# Substitutions in an antibody Fv against a SmpA/OmlA domain protein

The target is a lipoprotein SmpA/OmlA domain-containing protein from Oxalobacteraceae.

Target sequence: MINRRWLTIAALAALLLSGCATRAPEPGTSVAEARFDALVVPGRTTRAELLAAFGPTKTVRFDSGMEAWLYTTPAAGGRHTELVLLLGRDGIVTKMRKRPPYPTDPRGD

Starting Fv, numbered sequentially along each chain: VH: QVQLQESGPGLVKPSETLSLTCSVSGASISSFVLIWIRQPAGKGLEWIGRFLSQGSANYNPSLRSRVTMSVDTSKNQFSLKLTSVTAADTAVYYCARGDLTLLTGYGIDYWGQGTLVTVSS VL: DIQMTQSPATLSASVGDRVSITCRASQSIDNYVAWYQQKPGKAPKLLIYKVSLLASGVPSRFSGSGSGSEFTLTISSLQPDDFAIYYCQQDQHLEDTFGQGTKVEIK

Structure prediction before any mutation:
């Protein structure tokens, strides 16, 4: 019998590939803000820890080799707060900022 | 090498929508922070907003209710819309990009030449 | 938001002078400060980023310093090409602001 933990990891990996394959992904991966705030410590939190806790999300890779990772968390009115992480080339979070929903944002759900 | 060029109507009537497009050559817009700045004649620079091609934009609070930015990665272009314009919106509009201007203070290293938009009856 | 206040508004100087321009933030900020030079009819040009790092191709007579809420651009020996308007910019949070500008003009 296949280990249930292994099947969960495989399912998460499949979701990763599906998210990365979309041409114009919608909002970044949704996460619980309390869990995000508890895990993310600038200067310490790693790429691997983010993937294990929250899974893949929208990314922007800069020419410098740094990356921006864009998670979301639900906000009022079917809108989202965007959780913006800057990762260094060493795969460690260097900064985090929260972008609240704006009146001109498209309504999500 | 990297070049940015603003395009759009130079004259816009009051209460209408100002629409501008920035065409980028020599680099993919997916790799940079995308920025709009404006400057009224004889006045200082005013940051309008910044945008990641796959993320949400951040806007100047004083303009936030009237501004949207968007991107078309297939054309390597990004755009600005500013609704309900008045004479106060007359300015030179610049598109720009930065490698790491999001969260890092790396500055805005490439600017378009600027385009004058006049709001007049 | 964070306001950036430049001083002086205008600075009259001669070629060879050492000049300094100050930018004050309305609250303490980290090293997310840049400086730009703008000549008439031209787009701004990045001079300095992260308070003190020179952008590519910028002469070493330009320098930046500061921390907390006060930041300074210094030109150690003013050259004819340096008569322009200078702007500071903060990028501490998700909403940037520019200072109102300092015009450096010939005495």
């Amino acid at each position: 019998m296949i280990n249930r933990r292994w099947l969960t990891i495989a399912a998460l990996a499949a979701l990763l590939l599906s998210g990365c394959a979309t041409r114009a992904p919608e909002p970044g991966t949704s996460v619980a803000e309390a869990r995000f705030d508890a895990l993310v410590v600038p200067g310490r939190t790693t790429r691997a820890e983010l993937l294990a806790a929250f899974g893949p999300t929208k990314t922007v890779r800069f020419d410098s080799g740094m990356e921006a990772w864009l998670y979301t968390t639900p906000a009022a009115g079917g809108r989202h707060t965007e959780l913006v992480l800057l990762l260094g080339r060493d795969g460690i979070v260097t900064k985090m900022r929260k972008r609240p929903p704006y009146p001109t944002d498209p309504r999500g759900d | 090498q990297v070049q940015l060029q603003e395009s759009g109507p130079g004259l816009v009537k009051p209460s209408e929508t100002l629409s501008l497009t920035c065409s980028v050559s020599g680099a993919s817009i997916s790799s940079f922070v995308l920025i709009w700045i404006r400057q009224p004649a004889g006045k200082g620079l005013e940051w309008i907003g910044r945008f990641l091609s796959q993320g949400s934009a951040n806007y100047n609070p004083s303009l936030r209710s009237r501004v949207t930015m968007s991107v078309d990665t297939s054309k390597n272009q990004f755009s600005l819309k500013l609704t309900s314009v008045t004479a106060a919106d007359t300015a030179v509009y610049y598109c720009a990009r930065g490698d790491l201007t999001l969260l890092t203070g790396y500055g805005i290293d490439y600017w378009g030449q600027g385009t004058l938009v006049t709001v007049s009856s | 938001d964070i306001q950036m206040t430049q001083s002086p508004a205008t600075l009259s100087a001669s070629v060879g002078d050492r000049v300094s321009i100050t930018c004050r933030a309305s609250q303490s900020i980290d090293n997310y400060v840049a400086w730009y030079q703008q000549k008439p009819g031209k787009a701004p040009k990045l001079l300095i980023y992260k308070v003190s790092l020179l952008a590519s191709g910028v002469p070493s007579r330009f320098s930046g310093s500061g921390s907390g809420s006060e930041f300074t651009l210094t030109i150690s020996s003013l050259q004819p090409d340096d008569f322009a308007i200078y702007y500071c910019q903060q990028d501490q949070h998700l909403e940037d602001t520019f200072g109102q500008g300092t015009k450096v003009e010939i005495k």

All structures here are computed, and the binding outcomes are predictions drawn from them rather than measurements.

Step 1. Light-chain His93 to Asn changes CDR-L3 of the starting design, which has no reliable placement on the target and so no assignable contacts. In summary, the prediction is a setback. The variant also lacks a settled pose, leaving no structural explanation.

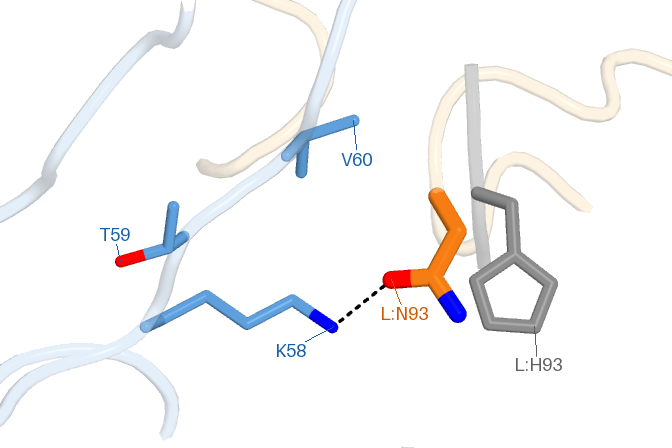
Light-chain His93 to Asn near target Lys58, Thr59 and Val60, with the old binder overlaid on the new pose (old side chain gray, new orange, target residues blue). Here and below, any dashes link polar atoms that lie close in one sampled model; the text follows the consensus of the predictions, so the two can differ.

Step 2. Heavy-chain Ser30 to Trp puts a large aromatic group in CDR-H1, where the serine has no known partner. With this variant, binding is expected to decrease relative to the running best, still the starting design. The added hydrophobic surface yields no dependable pose.

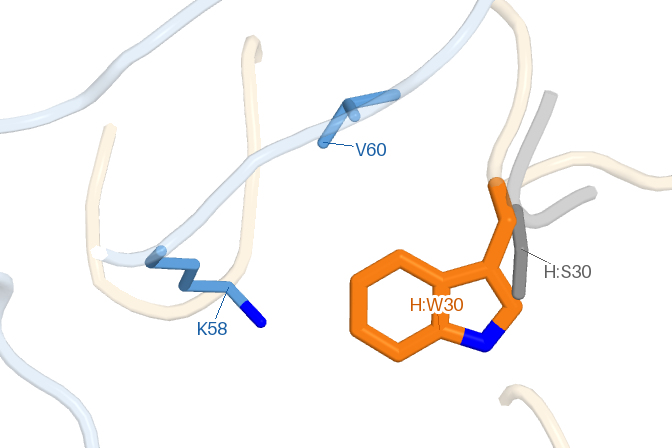
Heavy-chain Ser30 to Trp, with target Lys58 and Val60.

Step 3. Heavy-chain Ser31 to Arg and light-chain Tyr32 to Arg add positive charge to CDR-H1 and CDR-L1, again at positions without established contacts. The predicted change in binding is a decrease. The placement remains uncertain, and the effects of the two arginines cannot be separated.

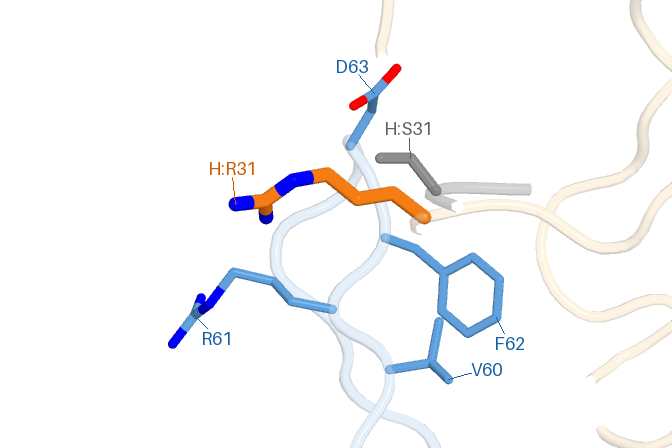
Heavy-chain Ser31 to Arg, with target Val60, Arg61, Phe62 and Asp63.

Step 4. Heavy-chain Gln54 to Val in CDR-H2 accompanies heavy-chain Leu100 to Ser in CDR-H3; neither old residue has a defined partner. Together they yield a much tighter predicted binder, which becomes the running best. A credible pose emerges, with Val54 against target Thr59, Val60, Ala68 and Leu70, and Ser100 hydrogen-bonded through its backbone to target Ser64. A compact nonpolar side chain plausibly suits that largely hydrophobic strand surface better than glutamine does, although the credit belongs to the pair.

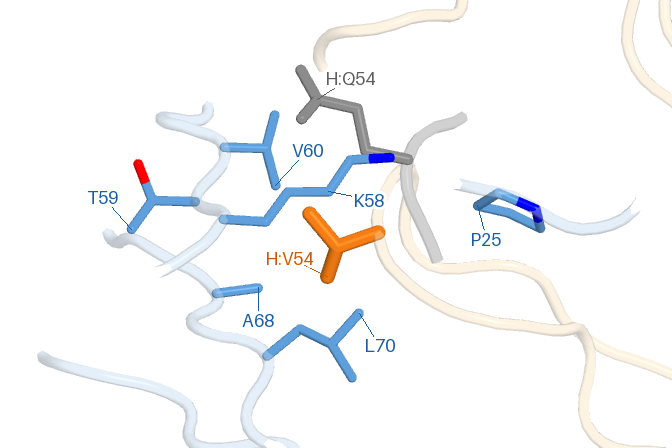
Heavy-chain Gln54 to Val, with target Thr59, Val60, Ala68 and Leu70.

Step 5. The heavy-chain substitutions are Leu34 to Gly, Ser100 to Leu and Leu103 to Lys. Leu34 has no persistent target contact, Ser100 bonds to target Ser64, and Leu103 rests on target Phe62 and Met66. Per the model, the set probably lowers affinity. Leu100 keeps a backbone bond to Ser64 and meets target Phe62 and Leu86, and heavy-chain Leu52 also engages Phe62, but Lys103 only grazes target Met66 and Arg89. Positive charge near an arginine may be unfavorable, and Gly34 may weaken the antibody's own core.

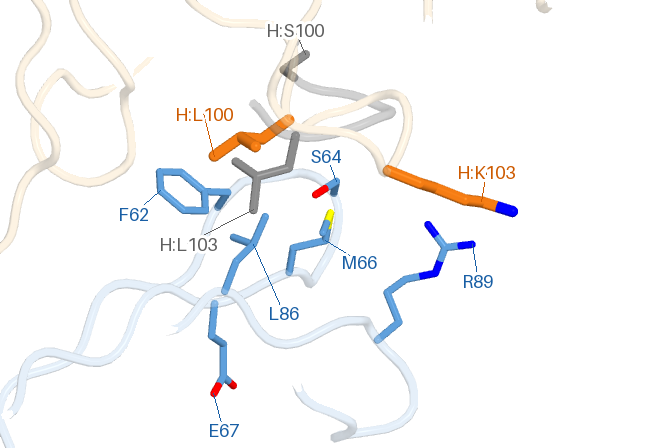
Heavy-chain Ser100 to Leu and Leu103 to Lys, with target Phe62, Ser64, Met66, Leu86 and Arg89.

Step 6. Heavy-chain Tyr59 to Phe, Leu102 to Tyr and Leu103 to Ile are made together. Tyr59 lies against target Tyr102 and Leu103 against target Phe62 and Met66, while Leu102 has no regular partner. The prediction amounts to a neutral change, and the running best stands. Phe59 preserves its contact, whereas heavy-chain Tyr102 and Ile103 make no lasting ones. Both the hydroxyl at 59 and the packing at 103 appear dispensable in this combination.

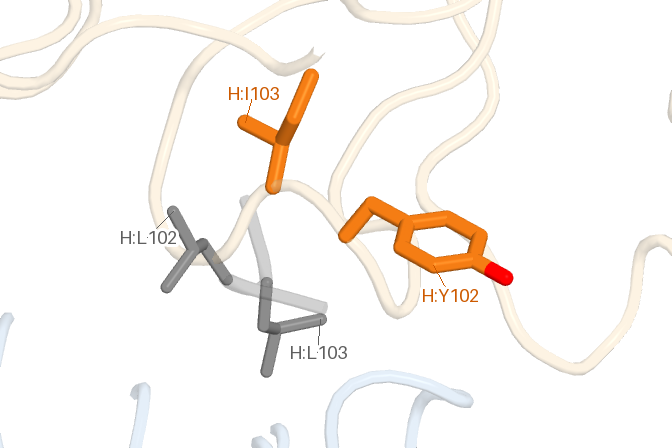
Heavy-chain Leu103 to Ile and Leu102 to Tyr, with the old binder overlaid on the new pose and no target residue close enough to draw.

Step 7. Heavy-chain Gly55 to Asp and Ser100 to Leu join light-chain Tyr32 to Trp. Gly55 brushes target Leu70 and Glu82, Ser100 bonds to target Ser64, and Tyr32 leans on target Lys95. Binding is expected to fall far below that of the running best. No reliable pose survives. Since Leu100 permits docking in step 5, suspicion falls more on an aspartate beside Glu82 or on the bulk of tryptophan, though neither is tested alone.

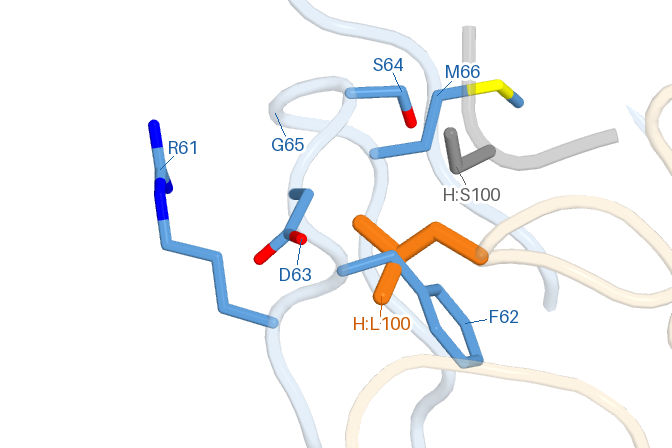
Heavy-chain Ser100 to Leu, overlaid on the earlier design's pose, with target Phe62, Asp63, Ser64 and Met66.

Step 8. Heavy-chain Ser31 to Val replaces a hydrogen-bond partner of target Asp63, and light-chain Leu94 to Ile reshapes a side chain lying along target Arg97, Lys98 and Arg99. The computed change in binding is a large decrease. The pose moves: Val31 only skims target Arg61 and Phe62, Ile94 only skims target Lys98 and Tyr102, and heavy-chain Val54 leaves target Thr59. Isoleucine branches nearer the backbone and may fit poorly, but this step cannot separate that from the lost hydrogen bond.

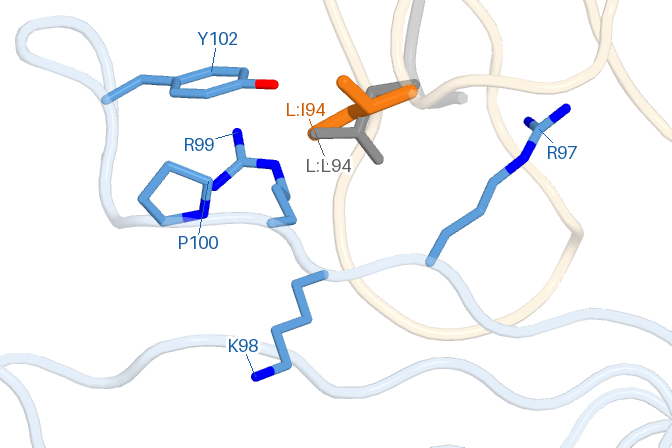
Light-chain Leu94 to Ile, with target Arg97, Lys98, Arg99 and Tyr102.

Step 9. Heavy-chain Ser56 to Gln lengthens a CDR-H2 residue that bonds to target Glu82 through both backbone and side chain and touches target Arg99. This substitution yields a much looser predicted binder. Gln56 holds no stable contact and the antibody shifts, so that light-chain Asp91 loses its salt bridge and backbone bond with target Lys95, and light-chain Leu94 leaves target Lys98. Serine's short reach probably lets its hydroxyl and backbone engage the carboxylate together, which glutamine cannot reproduce despite being polar.

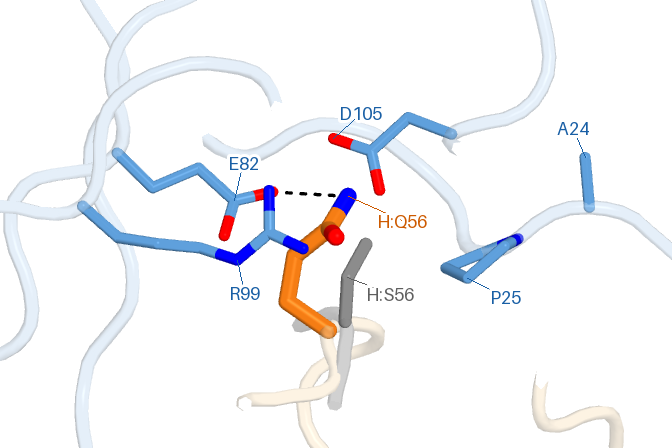
Heavy-chain Ser56 to Gln, with target Glu82 and Arg99.

Step 10. Heavy-chain Ser31 to Ile and Ser53 to Asn replace serines that respectively bond to target Asp63 and touch target Val60. Per the model, affinity is probably unaltered, and neither is kept. Ile31 lightly meets target Arg61, Phe62 and Asp63, Asn53 has no steady partner, and light-chain Leu94 loses target Lys98. Meanwhile heavy-chain Val67 gains a backbone bond to target Thr104, and heavy-chain Thr104 reaches target Met66. These gains may offset the losses, or the serine contacts may contribute little.

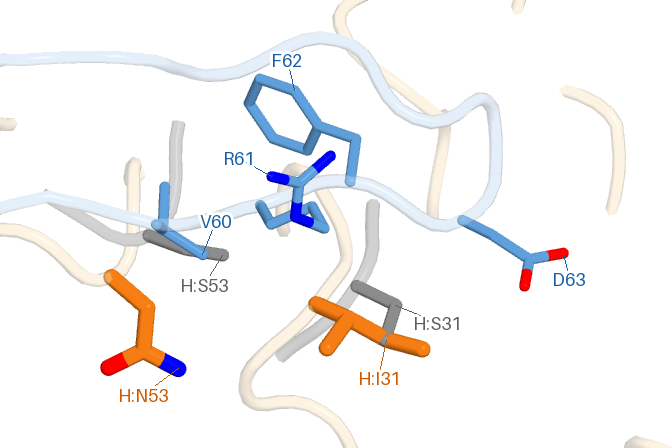
Heavy-chain Ser31 to Ile and Ser53 to Asn, with target Val60, Arg61, Phe62 and Asp63.

Step 11. Heavy-chain Leu52 to Val, Ser56 to Val and Ala57 to Glu all fall in CDR-H2. Leu52 loosely borders target Val60, Phe62, Val84 and Leu86; Ser56 bonds to target Glu82 and touches target Arg99; and the Ala57 backbone bonds to Arg99. In summary, the prediction is a major setback. The variant has no trustworthy placement. Losing the hydroxyl at 56 is a plausible cause, although the other two substitutions may contribute.

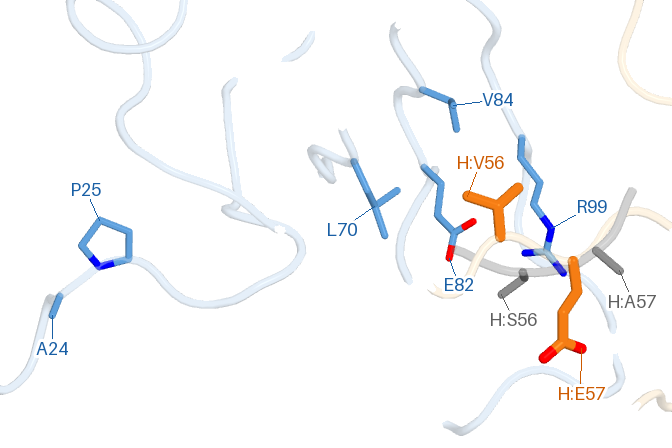
Heavy-chain Ser56 to Val and Ala57 to Glu, with target Leu70, Glu82, Val84 and Arg99.

Step 12. Heavy-chain Ser56 to Gly removes the side chain facing target Glu82 and Arg99, while heavy-chain Thr104 to Ile changes a residue in marginal contact with target Leu86. Binding is expected to decrease relative to the running best. Gly56 retains only the backbone bond to Glu82, and Ile104 finds no consistent partner. New contacts from heavy-chain Val67 to target Thr104 and heavy-chain Tyr106 to target Lys95 do not compensate. The milder loss than in steps 9 and 11 suggests that smallness preserves the backbone bond at 56, while the hydroxyl adds further grip.

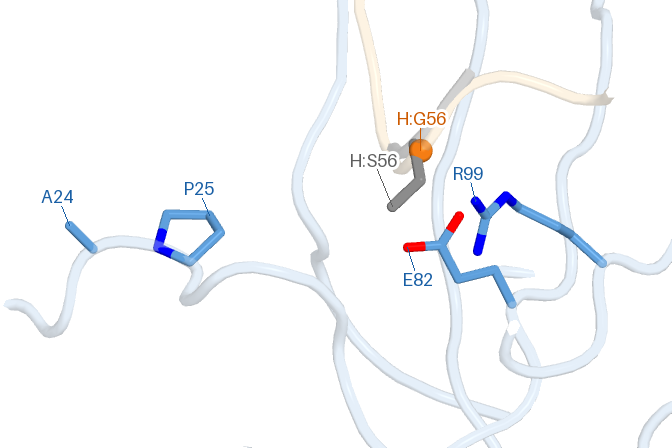
Heavy-chain Ser56 to Gly, with target Glu82 and Arg99.

Step 13. Heavy-chain Asn58 to Phe alters a CDR-H2 residue that just reaches target Arg99 and Tyr102. The predicted change in binding is an increase, and the variant becomes the running best. Phe58 sits against target Val84, Arg97 and Arg99, probably covering the valine and the hydrocarbon stems of the arginines better than asparagine can. Light-chain Leu94 trades target Lys98 and Arg99 for Lys95, and heavy-chain Val67 bonds to target Thr104. The gain comes despite heavy-chain Arg50 approaching the like-charged Lys95.

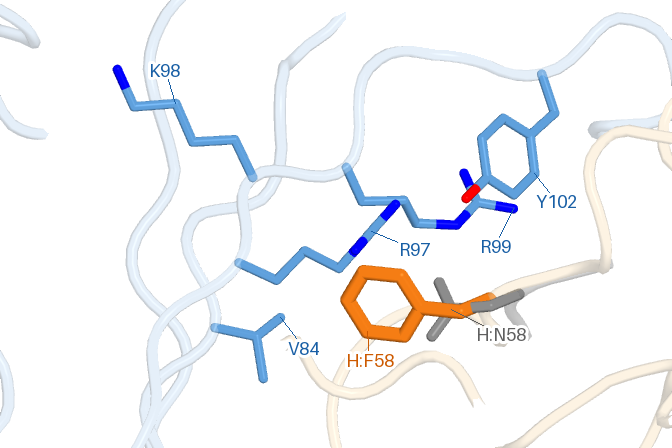
Heavy-chain Asn58 to Phe, with target Val84, Arg97, Arg99 and Tyr102.

Step 14. Heavy-chain Ser31 to Val, now on its own, removes the hydroxyl that bonds to target Asp63. It yields a binder predicted to be about equivalent to the running best, and is not retained. Val31 grazes target Arg61 and Phe62. Elsewhere, heavy-chain Ser65 meets target Pro103, light-chain Gln92 bonds to target Lys95, heavy-chain Arg50 withdraws from that lysine, and light-chain Glu95 loses contact with target Arg97. This tolerance points to light-chain Ile94 as the likelier problem in step 8, although the backgrounds differ.

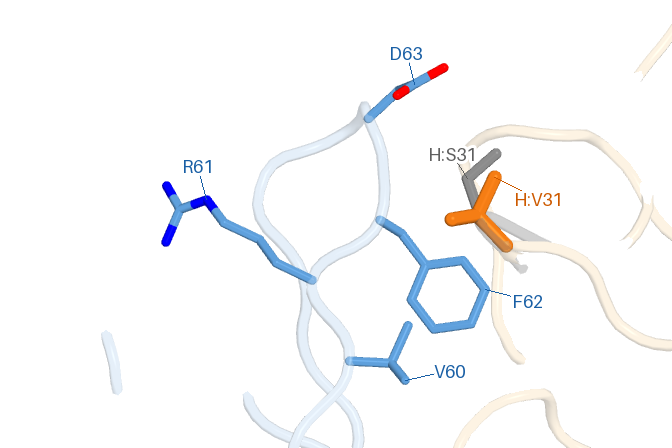
Heavy-chain Ser31 to Val, with target Arg61, Phe62 and Asp63.

Step 15. The heavy-chain substitutions are Phe58 to Leu, Gly98 to Ser and Thr104 to Pro. Phe58 covers target Val84, Arg97 and Arg99, Gly98 has no persistent contact, and Thr104 brushes target Met66 and Lys95. Per the model, the set probably boosts affinity, and it becomes the running best. Leu58 keeps both arginines, Ser98 remains out of contact, and Pro104 settles against target Ser64 and Met66. Heavy-chain Ser31 adds packing and a backbone bond with target Asp63, and heavy-chain Leu52 meets target Ala68, while light-chain Asp91 loses its backbone bond to Lys95. Proline may stiffen CDR-H3 in a useful shape, but no substitution can be credited individually.

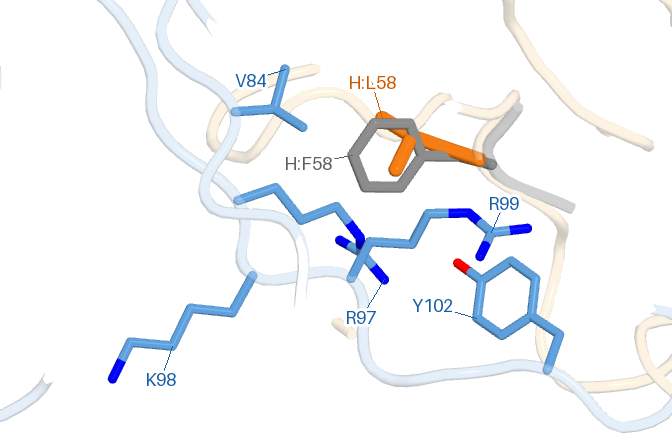
Heavy-chain Phe58 to Leu, with target Val84, Arg97 and Arg99.

Step 16. Heavy-chain Val54 to Met lengthens the side chain seated on target Val60, Ala68 and Leu70. The prediction is a severe setback. Met54 gives up this packing and makes only a backbone bond to target Lys58. Heavy-chain Ser56 loses its backbone bond to target Glu82 and its contact with target Arg99, and heavy-chain Asp99 leaves target Phe62. Hydrophobicity alone seems insufficient: methionine, like the original glutamine, is probably too long for the site.

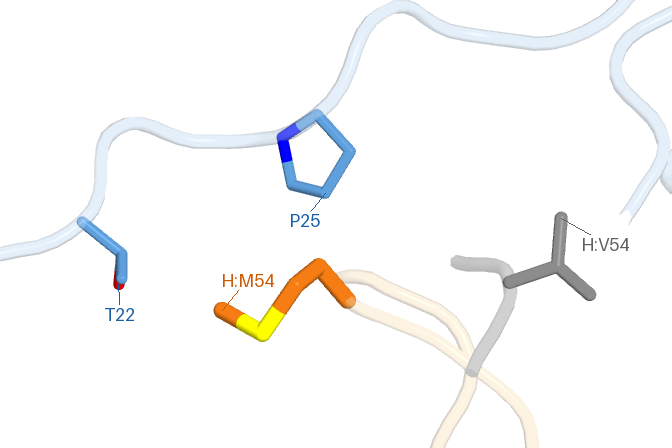
Heavy-chain Val54 to Met, with the old binder overlaid on the new pose near target Thr22 and Pro25.

Step 17. Heavy-chain Ser31 to Lys and Val54 to Thr change residues that respectively hold target Asp63 and cover target Val60, Ala68 and Leu70. Binding is expected to drop sharply relative to the running best. In a displaced pose, Lys31 forms no salt bridge or other steady contact, and Thr54 keeps only Val60 while its backbone bonds to target Lys58. Heavy-chain Leu52 loses Ala68, and heavy-chain Ser56 loses its Glu82 backbone bond and Arg99 contact. Threonine has valine's shape, so its polarity may be at fault, though the lysine could share the blame.

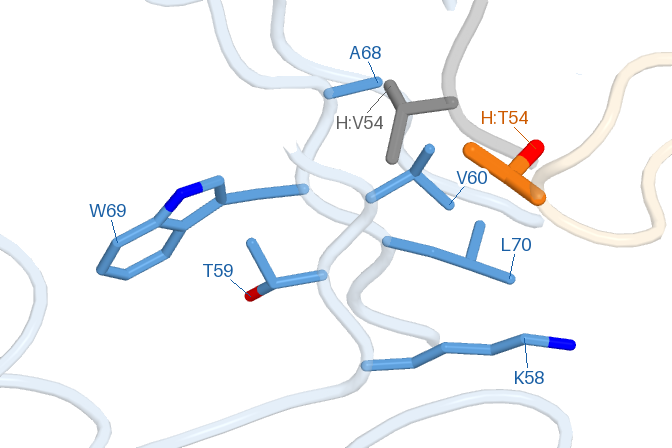
Heavy-chain Val54 to Thr, with target Lys58, Val60, Ala68 and Leu70.

Step 18. Heavy-chain Val33 to Ile, Ser53 to Asp and Ala57 to Gln enlarge residues that respectively touch target Phe62, touch target Val60 and make a backbone bond to target Arg99. The computed change in binding is a large decrease. The model can no longer place the antibody reliably. Crowding, or a carboxylate against the nonpolar Val60, could be responsible, but the causes are not separable.

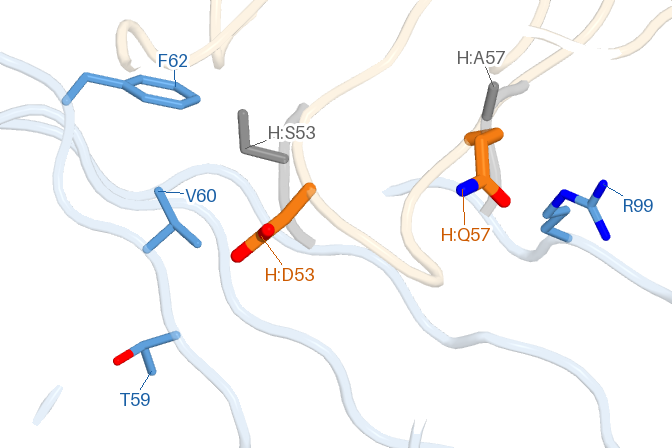
Heavy-chain Ser53 to Asp and Ala57 to Gln, overlaid on the earlier design's pose, with target Thr59, Val60, Phe62 and Arg99.

The best design overall is that of step 15, which carries heavy-chain Val54, Leu58, Ser98, Ser100 and Pro104 with an unchanged light chain. It has a confidently modelled interface and is predicted to bind far better than the start.

Final Fv: VH: QVQLQESGPGLVKPSETLSLTCSVSGASISSFVLIWIRQPAGKGLEWIGRFLSVGSALYNPSLRSRVTMSVDTSKNQFSLKLTSVTAADTAVYYCARSDSTLLPGYGIDYWGQGTLVTVSS VL: DIQMTQSPATLSASVGDRVSITCRASQSIDNYVAWYQQKPGKAPKLLIYKVSLLASGVPSRFSGSGSGSEFTLTISSLQPDDFAIYYCQQDQHLEDTFGQGTKVEIK

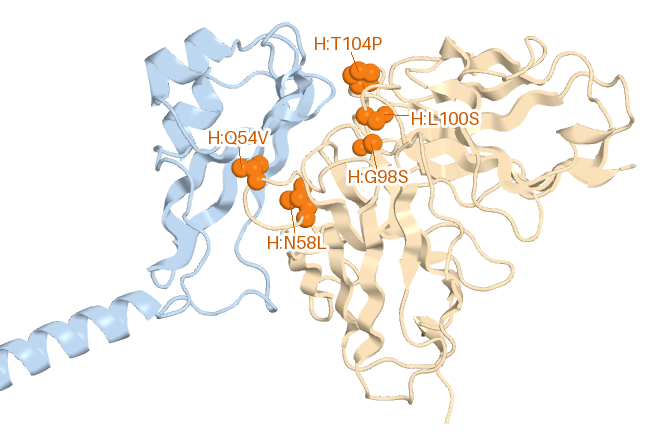
The whole final complex, with the target pale blue, the binder pale orange and side chains that differ from the start as orange spheres.

For this target, the predictions favor a closely fitted CDR-H2. Heavy-chain position 54 is best served by a compact, nonpolar valine over target Val60, Ala68 and Leu70, and position 56 by a serine that bonds doubly to target Glu82. Position 58 favors a hydrophobic side chain, leucine or phenylalanine, along target Arg97 and Arg99.

Around this center, the favored design meets the target stretch from Phe62 to Met66 with heavy-chain Ser31, Val33, Asp99, Thr101 and Pro104; position 31 also tolerates valine. Light-chain Leu94 covers target Val84, Leu86 and Lys95 to Arg97. Acidic light-chain residues answer the basic strand, with Asp91 pairing with target Lys95, and Asp1 and Glu95 with target Arg97, although these pairs are not tested by substitution.

The clearest things to avoid are long side chains at heavy-chain 54 and 56. On weaker evidence from combined substitutions, the predictions also disfavor threonine at heavy-chain 54, loss of the hydroxyl at 56, aspartate at 53 or 55, larger residues at 57, positive charge at 31 or 103, and isoleucine at light-chain 94.